The target is a leucine-rich repeat-containing protein from Treponema; the sequence shown may be one domain of it.

Target sequence: MKKNYLLLLFFFISFEIFAENVELKIILQDGIEYTESFDKDSKSITLVSKGNFRLKELTDIQGLEQFENLTNFCMYFFQYKGNYSFLKKIKNLKDLGLIRCGAETLNFLEDLTLLENCELELDFAKENQKSIETIDVNLEKLKYIKKITINNRMSHIPPFVKVKNKPELLLDTTNIKNLNKKDFKYAKQYSVIKSLNPNPQWYFEK

Starting nanobody, numbered sequentially along the chain: QVQLQESGGGLVQPGGSLRLSCAASGTTEKAQLMGWYRQAPGKERELVASIKLSGDAIYAESVEGRFTISRDNVKNTLYLQMNSLKPEDTAMYYCRDMTRFSWGQGTQVTVSS

Here is the predicted structure of the unmutated complex.
Amino acid sequence: MKKNYLLLLFFFISFEIFAENVELKIILQDGIEYTESFDKDSKSITLVSKGNFRLKELTDIQGLEQFENLTNFCMYFFQYKGNYSFLKKIKNLKDLGLIRCGAETLNFLEDLTLLENCELELDFAKENQKSIETIDVNLEKLKYIKKITINNRMSHIPPFVKVKNKPELLLDTTNIKNLNKKDFKYAKQYSVIKSLNPNPQWYFEK
Amino acid sequence: QVQLQESGGGLVQPGGSLRLSCAASGTTEKAQLMGWYRQAPGKERELVASIKLSGDAIYAESVEGRFTISRDNVKNTLYLQMNSLKPEDTAMYYCRDMTRFSWGQGTQVTVSS
């Protein structure tokens, strides 16, 4: 009798080790799709564009709402022209990474209200670079923001307005040659502005 | 906060081999994605290889077949085995926690006859 209960407890413990997995659906152009499996209780998900489909444009990611404990989400190497509306499905998003991913604007950040850290390295067409550098992005709702990292060689300070909490801003400053009046206005919103490459680098420190 | 320490760089002749190591500390939680980047003088930092917690890896075209990324999830350590080294592989090599956005300090690899 005791041996049977011990085996049942061990089997129950073994069953818990194989935690429930759920799937994200990655939807590409031309109706191509694939899935990625993750632990339903994952706090962190990182997606990397699948090599045999990397030349296909991403259109949607489905199933992010299944991860109630998810706080960190990163994407690498996705060709994308959408508005990142699927990010809103992540109820507790605190840390966002979009690395070598497409974007037309940064306004999708405006509704990521729990965001604490954001790291961006975006692939965009030349025409989109001007838009990203000049169209104001209202971060008023980002009440917990602590750090913003933009690893793009921008020509200007990012056009973020109504930034809260005096976060840190980390930039690749290689192409910032002269600061205009708008740049100084944007820059005042941060506790510190640092260059991403530590040596030899220059810093915007108070 | 995650701290990353690279080692294993050095001077090597063309055709030689090096193995880079990166020890991660400051957390017990394993990163979903780790990678090696390199930066040659006057060039942009580029991804060389990345590896998921599952062991799935991707490589830059310029190093595929010559370099092997691996990770020891028990030791929380990332490796890069670099074989058949060429002068164009000369760069500062950086370890990265690609989930938490952390960088190592870098280790120099110089391939010169």
């Amino acid at each position: 009798m005791k041996k049977n209960y011990l085996l049942l407890l061990f089997f129950f413990i073994s069953f818990e080790i194989f935690a429930e997995n759920v799937e994200l659906k990655i939807i590409l152009q031309d109706g191509i799709e694939y899935t990625e499996s993750f632990d339903k209780d994952s706090k962190s998900i990182t997606l990397v564009s699948k090599g045999n489909f990397r030349l296909k444009e991403l259109t949607d990611i489905q199933g992010l709402e299944q991860f109630e404990n998810l706080t960190n989400f990163c994407m690498y190497f996705f060709q994308y022209k959408g508005n990142y509306s699927f990010l809103k499905k992540i109820k507790n998003l605190k840390d966002l990474g979009l690395i070598r991913c497409g974007a037309e604007t940064l306004n999708f950040l405006e509704d990521l209200t729990l965001l604490e850290n954001c790291e961006l390295e975006l692939d965009f067409a030349k025409e989109n670079q001007k838009s990203i550098e000049t169209i104001d992005v209202n971060l008023e709702k980002l009440k917990y923001i602590k750090k913003i990292t933009i690893n793009n060689r921008m020509s200007h300070i990012p056009p973020f307005v109504k930034v809260k909490n005096k976060p840190e801003l980390l930039l690749d400053t290689t192409n910032i040659k002269n600061l205009n009046k708008k740049d100084f206005k944007y820059a005042k919103q941060y506790s510190v502005i640092k260059s991403l490459n530590p040596n030899p680098q220059w810093y915007f420190e108070k | 906060q995650v701290q990353l320490q690279e080692s294993g760089g050095g001077l090597v002749q063309p055709g030689g081999s090096l193995r880079l190591s990166c020890a991660a500390s400051g957390t017990t939680e394993k990163a979903q994605l780790m990678g090696w980047y390199r930066q040659a003088p006057g060039k942009e930092r580029e991804l060389v290889a990345s590896i998921k917690l599952s062991g799935d890896a991707i490589y830059a075209e310029s190093v595929e077949g010559r370099f092997t990324i691996s990770r020891d999830n028990v030791k929380n350590t990332l490796y890069l085995q670099m074989n058949s080294l060429k002068p164009e592989d000369t760069a500062m090599y950086y370890c990265r926690d690609m989930t938490r956005f952390s960088w190592g300090q870098g280790t120099q690899v110089t391939v010169s006859s």

Every structure and every outcome below is computed, and none of the binding has been measured.

### Mutant 1

Q: Thr99 sits in CDR3 of the binder. Its side chain hydrogen-bonds to the target's Thr46, and its backbone hydrogen-bonds to the target's Asn72. What does Thr99→Asn do?

A: The mutant scores far below the template, which stays as it was. The model finds no placement it trusts, so there are no new contacts to read. One plausible inference is size: asparagine's amide is bulkier than threonine's small hydroxyl group.

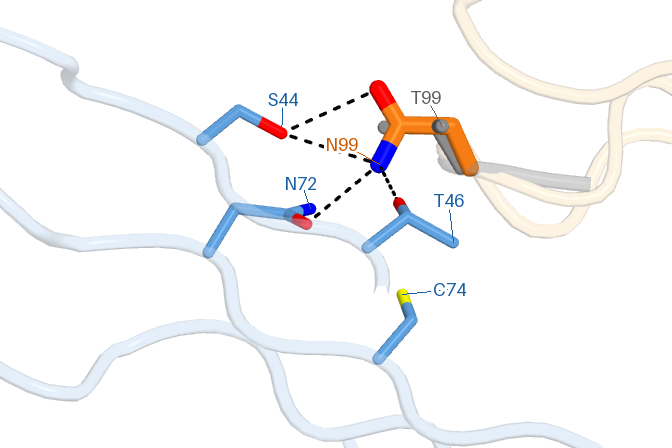
Close-up of Thr99→Asn, with the old binder side chain in gray, the new one in orange, and target residues Ser44, Thr46, Asn72 and Cys74 in blue. The close-ups each come from a single predicted structure, whose polar contacts are dashed; some don't hold up in repeat predictions, and the text doesn't count them.

### Mutant 2

Q: The same threonine, with the same two hydrogen bonds, is now replaced by a smaller residue that also carries a hydroxyl: Thr99→Ser. Does the template change?

A: It does. This mutant ranks higher than the starting design and becomes the new template. Ser99 keeps both the side-chain hydrogen bond to Thr46 and the backbone one to Asn72. The hydroxyl evidently can be kept without threonine's extra methyl, but unchanged contacts do not explain the gain.

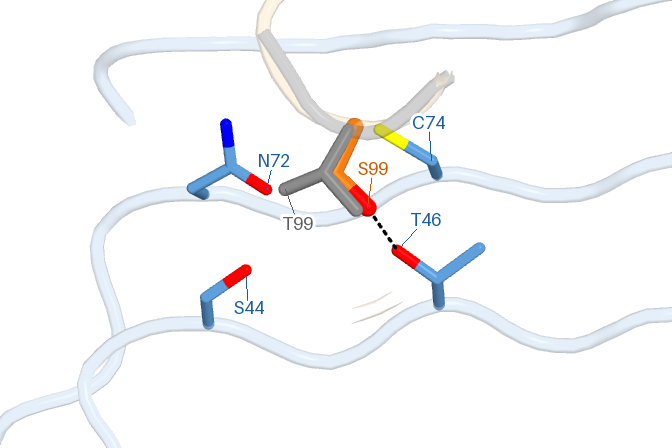
Close-up of Thr99→Ser on the binder, with target residues Ser44, Thr46, Asn72 and Cys74.

### Mutant 3

Q: Three substitutions arrive together: Leu33→Arg in CDR1, Lys52→Arg in CDR2 and Ser99→Thr in CDR3. Leu33 packs against the target's Thr46, Val48 and Tyr76. Lys52 forms a salt bridge with Glu36 and rests on Val48. Ser99 makes the two hydrogen bonds just described. How does the trio fare?

A: It comes out ahead in the prediction and is carried forward. Arg33 hydrogen-bonds to the backbone of Thr46 while still packing on Thr46 and Val48. Arg52 keeps the salt bridge with Glu36, adds a hydrogen bond to the backbone of Ser37 and lies against Phe38. Thr99 restores the original residue with the same bonds. Elsewhere, binder Gln32 gains contact with Phe38, while binder Glu44 loses its salt bridge to Arg153. The added polar contacts probably help, but the three changes cannot be credited separately.

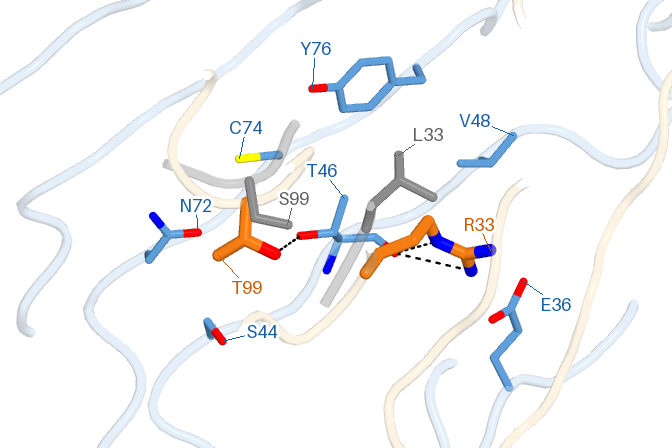
Close-up of Leu33→Arg and Ser99→Thr on the binder, with target residues Glu36, Ser44, Thr46, Val48, Asn72, Cys74 and Tyr76.

### Mutant 4

Q: Thr99 is back in the template, bonded to Thr46 and Asn72 as before. What happens if Thr99→Ser is made again, now beside Arg33 and Arg52?

A: The two designs are level, so the template keeps its threonine. Ser99 reproduces both hydrogen bonds. The likely reading is that either small hydroxyl residue serves here, and that the benefit seen earlier for serine depends on the rest of the design.

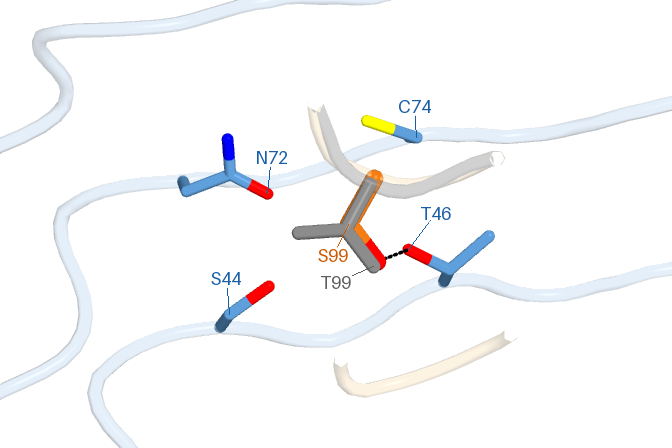
Close-up of Thr99→Ser on the binder, with target residues Ser44, Thr46, Asn72 and Cys74.

### Mutant 5

Q: Consider Arg33→Phe, Ile58→Glu and Met98→Phe together. Arg33 bonds to the backbone of Thr46 and packs on Thr46 and Val48. Ile58, in CDR2, packs on Val48. Met98, in CDR3, packs on Tyr76 and forms a backbone hydrogen bond to it. Is the mutant more or less likely to bind, by the model?

A: Much less likely, and the template stands. No reliable arrangement of the complex emerges, so the fate of each contact is unknown. Losing arginine's polar reach at position 33 may contribute, but this mutant cannot say which substitution does the harm.

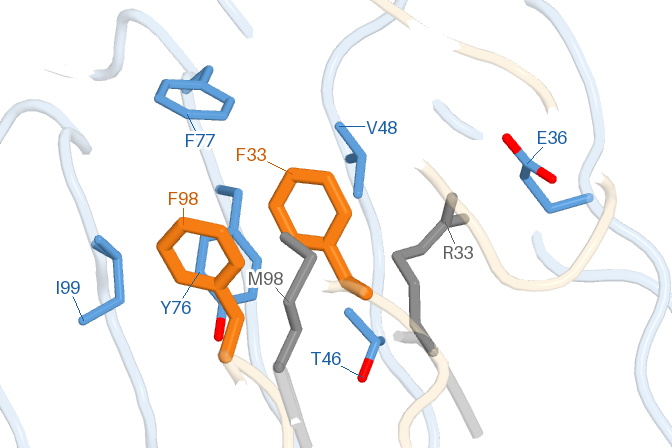
Close-up of Arg33→Phe and Met98→Phe on the binder, with target residues Glu36, Thr46, Val48, Tyr76, Phe77 and Ile99.

### Mutant 6

Q: Now Met98→Phe stands alone. The methionine packs on the target's Tyr76, and its backbone hydrogen-bonds to that same residue. Can an aromatic ring take its place?

A: Not according to the prediction, which puts this mutant far behind; the template is retained. Again the model commits to no pose, so the contacts offer no explanation. Phenylalanine is stiffer than methionine, and a poorer fit against Tyr76 is a reasonable guess.

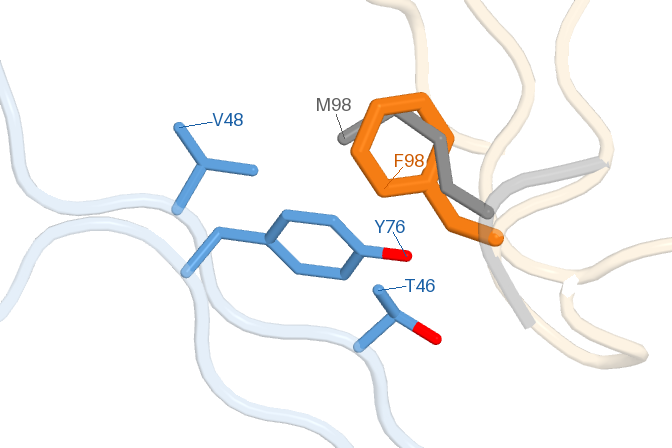
Close-up of Met98→Phe on the binder, laid onto the earlier design's pose, with target residues Thr46, Val48 and Tyr76.

### Mutant 7

Q: Ile58 in CDR2 touches the target only by packing on Val48. What follows from Ile58→Gln, which trades a greasy side chain for a polar one?

A: The mutant scores above the template and replaces it. Gln58 hydrogen-bonds to the backbone of Val48, although binder Glu29 gives up a salt bridge with the target's Lys43. The probable reason is that glutamine's amide can form a hydrogen bond where isoleucine could only pack.

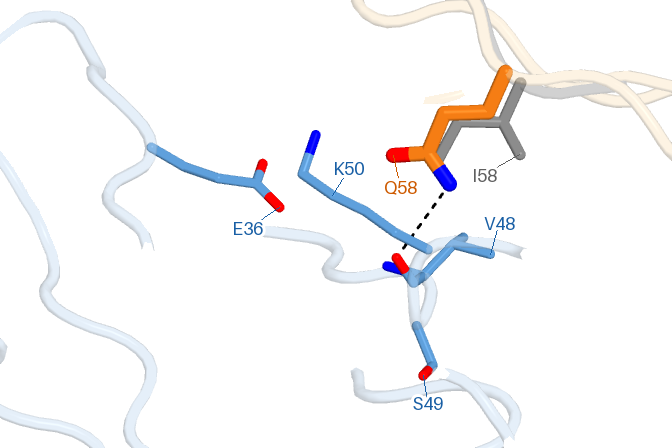
Close-up of Ile58→Gln on the binder, with target residues Glu36, Val48, Ser49 and Lys50.

### Mutant 8

Q: In the new template, Arg33 also forms a salt bridge with Glu36, beside its bond to the backbone of Thr46 and its packing on Thr46 and Val48. Arg52 pairs with Glu36, bonds to the backbone of Ser37 and packs on Phe38. Met98 holds Tyr76 as before. What do Arg33→Phe, Arg52→Glu and Met98→Phe do together?

A: They drop the design far down the ranking, leaving the template in place. The complex is not modelled with confidence. Two positive charges facing Glu36 are gone and a negative one is added, which probably hurts, though Met98→Phe is already costly by itself.

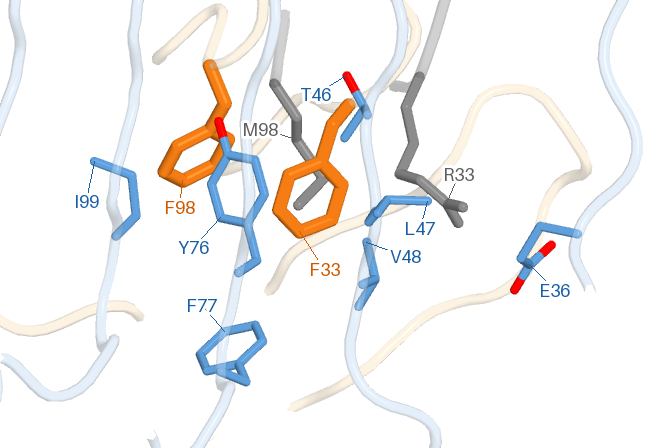
Close-up of Arg33→Phe and Met98→Phe on the binder, with target residues Glu36, Thr46, Leu47, Val48, Tyr76, Phe77 and Ile99.

### Mutant 9

Q: Arg52→Glu is made alone, reversing the charge of the residue that pairs with Glu36, bonds to the backbone of Ser37 and packs on Phe38. How much does that matter?

A: A great deal: the mutant falls far behind in the prediction, and Arg52 stays. Glu52 now sits near Glu36 with the same negative charge. Repulsion in place of a salt bridge is the likely cause.

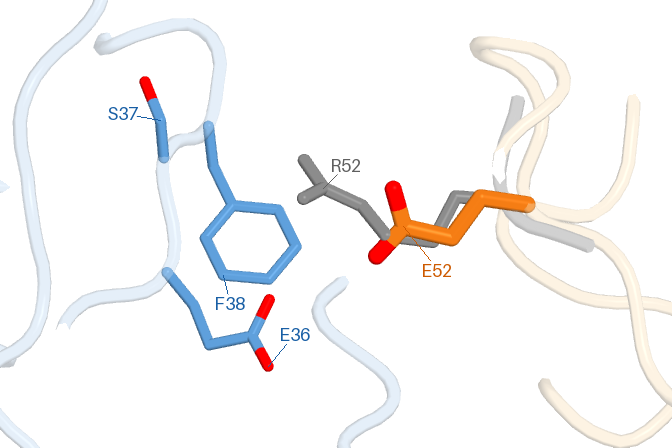
Close-up of Arg52→Glu on the binder, with target residues Glu36, Ser37 and Phe38.

### Mutant 10

Q: Arg33→Leu, Arg52→Glu and Met98→Phe are combined. The old residues supply two salt bridges to Glu36, bonds to the backbones of Thr46 and Ser37, and the hold on Tyr76. Can the binder find another way to sit?

A: It does shift, yet it ranks far lower, and the template remains. Leu33 packs on Val48, Tyr76 and Phe77; Glu52 pairs with Lys50 and touches Val48; Phe98 packs on Tyr76 and Phe77. Binder Tyr37 bonds to Arg100, Gln58 packs on Lys50, and Arg96 pairs with Glu121. Against this, Gln32 loses Phe38 and Ser44, and Thr99 loses its bond to Thr46. The new contacts apparently do not make up for the lost polar ones, but the blame cannot be divided.

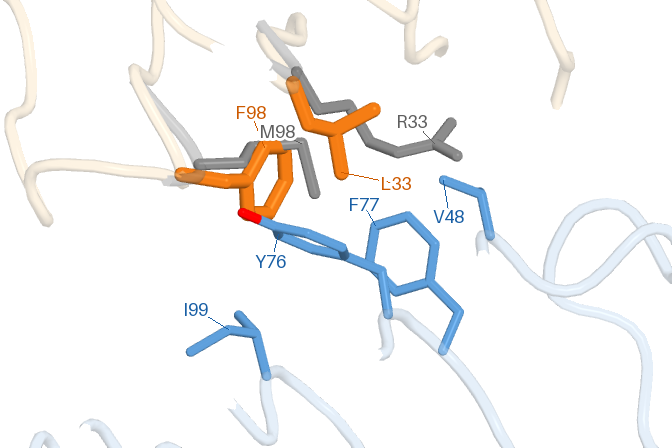
Close-up of Arg33→Leu and Met98→Phe, with the old binder laid onto the new pose and target residues Val48, Tyr76, Phe77 and Ile99.

### Mutant 11

Q: The substitutions are Arg52→Gln, Arg96→Phe and Thr99→Val. Arg52 has its usual contacts with Glu36, Ser37 and Phe38. Arg96, in CDR3, only grazes Tyr76, Ile99 and Glu119. Thr99 bonds to Thr46 and Asn72. Where does the mutant land?

A: Below the template, plainly but not drastically, so nothing is carried forward. The pose moves. Gln52 makes only slight contact with Glu36 and Phe38, Phe96 packs on Tyr76, and Val99 has no hydrogen bond left. Binder Asp56 comes near the like-charged Glu36, Gln32 leaves Phe38, and Phe101 leaves Gly97. Valine's lack of a hydroxyl and glutamine's lack of charge both fit the loss, without being separable.

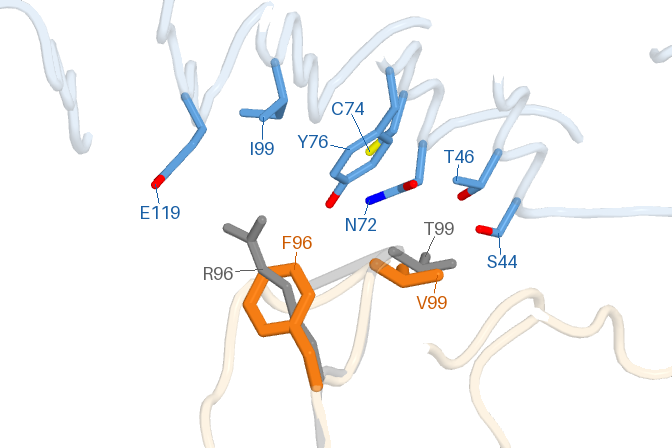
Close-up of Thr99→Val and Arg96→Phe on the binder, with target residues Ser44, Thr46, Asn72, Cys74, Tyr76, Ile99 and Glu119.

### Mutant 12

Q: Arg33→Gln and Arg52→Tyr remove both arginines that face Glu36, and Phe101→Gly removes a CDR3 ring that packs on the target's Cys74, Gly97, Ile99 and Glu119. What is the verdict?

A: The model rates this mutant far less likely to bind, and the template is kept. No dependable pose is produced. Losing both positive charges and a large hydrophobic side chain is a likely burden, with no way to apportion it.

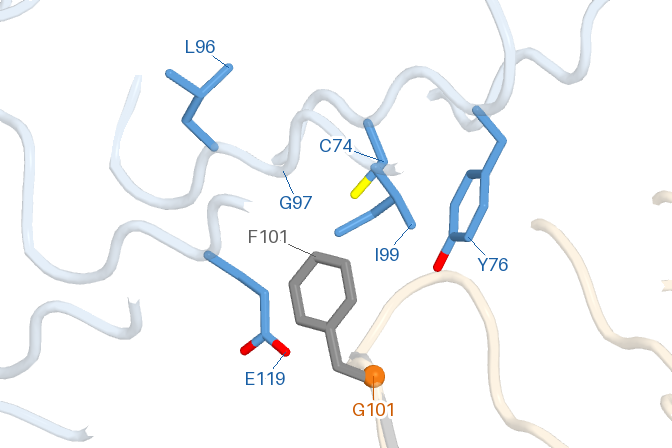
Close-up of Phe101→Gly on the binder, laid onto the earlier design's pose, with target residues Cys74, Tyr76, Leu96, Gly97, Ile99 and Glu119.

### Mutant 13

Q: Arg33→Lys keeps the positive charge. Is charge enough to replace an arginine that pairs with Glu36, bonds to the backbone of Thr46 and packs on Thr46 and Val48?

A: It seems not. The mutant scores far below the template, which is unchanged. Lys33 still packs on Thr46 and Val48, but the salt bridge and the hydrogen bond are both absent. Arginine's larger, multiply bonding head group probably suits this spot better.

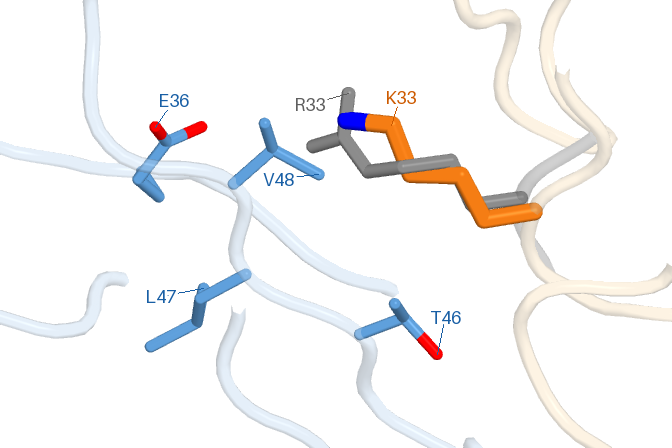
Close-up of Arg33→Lys on the binder, with target residues Glu36, Thr46, Leu47 and Val48.

### Mutant 14

Q: Three CDR3 neighbors change at once: Met98→Ile, Thr99→Asp and Phe101→Asp. They cover Tyr76, the Thr46 and Asn72 bonds, and the patch of Cys74, Gly97, Ile99 and Glu119. What does the prediction say?

A: It places the mutant far behind, and the template holds. There is no credible pose to inspect. An aspartate at 101 would swap a hydrophobic ring for a negative charge in a patch that includes Glu119, a likely handicap, but the three effects stay tangled.

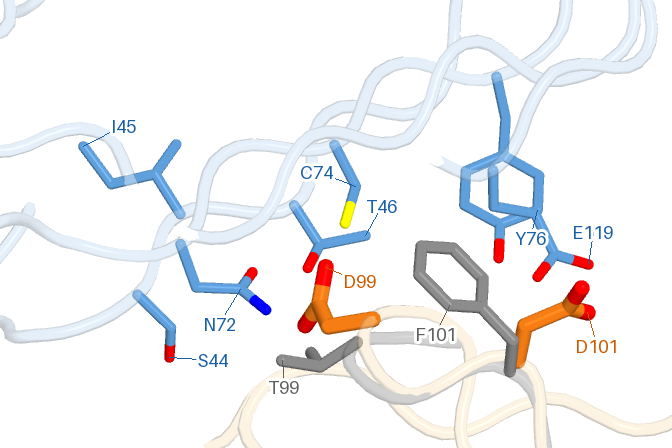
Close-up of Thr99→Asp and Phe101→Asp on the binder, laid onto the earlier design's pose, with target residues Ser44, Ile45, Thr46, Asn72, Cys74, Tyr76 and Glu119.

### Mutant 15

Q: Ser50 in CDR2 makes only faint contact with the target's Val48. Does Ser50→Ile, with more surface to bury, improve matters?

A: No; it ranks far lower, and serine stays. Ile50 does pack on Val48 and Phe53, and Phe101 gains Leu96. Meanwhile Gln32 loses Ser44 and Arg52 loses Phe38. The bulkier side chain may disturb its neighbors, though these modest changes hardly account for so large a drop.

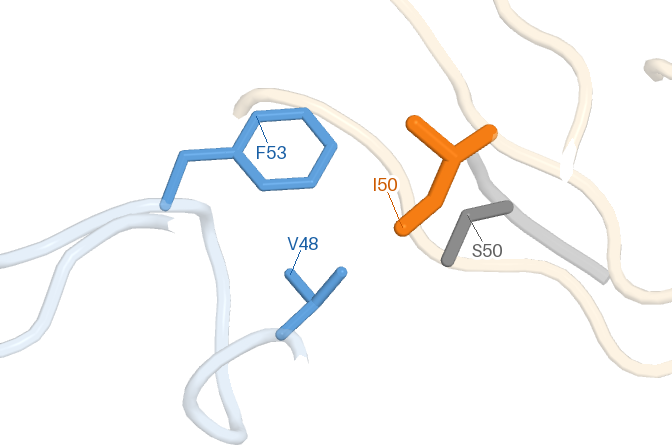
Close-up of Ser50→Ile on the binder, with target residues Val48 and Phe53.

### Mutant 16

Q: Arg33→Phe is now tested alone, against the arginine's salt bridge to Glu36, its bond to the backbone of Thr46 and its packing on Thr46 and Val48. Can a ring do the job?

A: The mutant comes out far behind, so Arg33 is retained. Phe33 packs on the same Thr46 and Val48 but has neither polar contact. Gln32 also loses Ser44, and Arg52 loses Ser37 and Phe38. An uncharged ring cannot pair with Glu36, which is probably much of the problem.

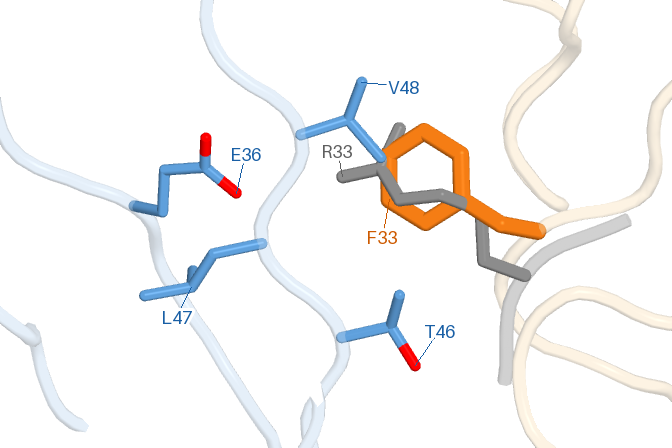
Close-up of Arg33→Phe on the binder, with target residues Glu36, Thr46, Leu47 and Val48.

### Mutant 17

Q: Arg33→Phe and Met98→Phe return with Arg52→Leu. The old residues provide both salt bridges to Glu36, the bonds to the Thr46 and Ser37 backbones, and the hold on Tyr76. Does an all-hydrophobic set work?

A: By the model it is far less likely to bind than the template, which survives. No pose earns confidence. Two of these substitutions are very costly alone, and leucine leaves Glu36 without a partner at position 52; that last effect is inferred, not isolated.

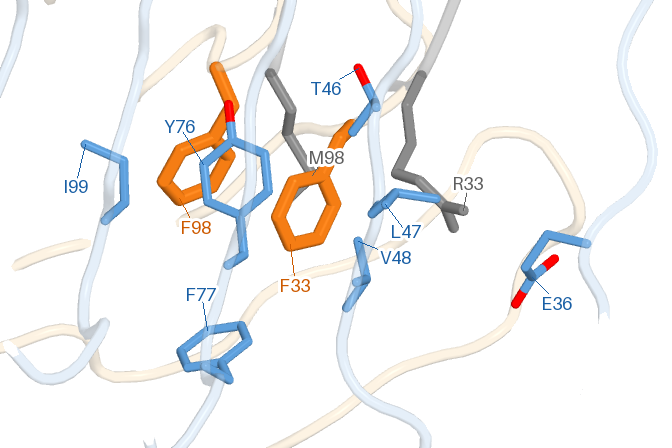
Close-up of Arg33→Phe and Met98→Phe on the binder, with target residues Glu36, Thr46, Leu47, Val48, Tyr76, Phe77 and Ile99.

### The design that stands

The overall best is mutant 7. It differs from the start by Leu33→Arg, Lys52→Arg and Ile58→Gln, and is predicted to be far better, with a confidently modelled interface.

Final sequence: QVQLQESGGGLVQPGGSLRLSCAASGTTEKAQRMGWYRQAPGKERELVASIRLSGDAQYAESVEGRFTISRDNVKNTLYLQMNSLKPEDTAMYYCRDMTRFSWGQGTQVTVSS

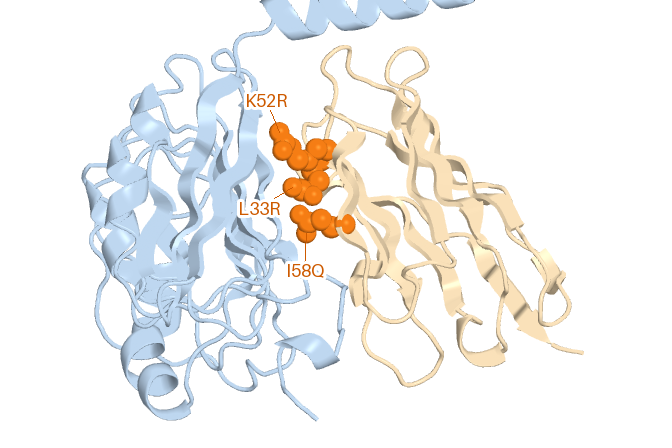
The whole final complex, with the target in pale blue, the binder in pale orange, and the side chains that differ from the start as orange spheres.

### What this target wants from a binder

The predictions favor positive charge opposite Glu36. At position 33 they favor arginine: lysine and phenylalanine each fail badly alone in the final setting. At 52 they also favor arginine, and glutamate is the clear thing to avoid; glutamine, tyrosine and leucine appear only in losing combinations, so their own cost is unknown.

At 58, a polar glutamine that reaches the backbone of Val48 is preferred to isoleucine. At 50, small serine is preferred to isoleucine.

In CDR3, position 99 wants a small hydroxyl residue, threonine or serine, to bond with Thr46. Asparagine is strongly disfavored, while valine and aspartate are doubtful, having been tried only in company. Position 98 favors methionine against Tyr76, and phenylalanine is to be avoided. Phe101 fills a largely hydrophobic patch around Cys74, Gly97 and Ile99; keeping it looks prudent, although glycine and aspartate were never tested there alone.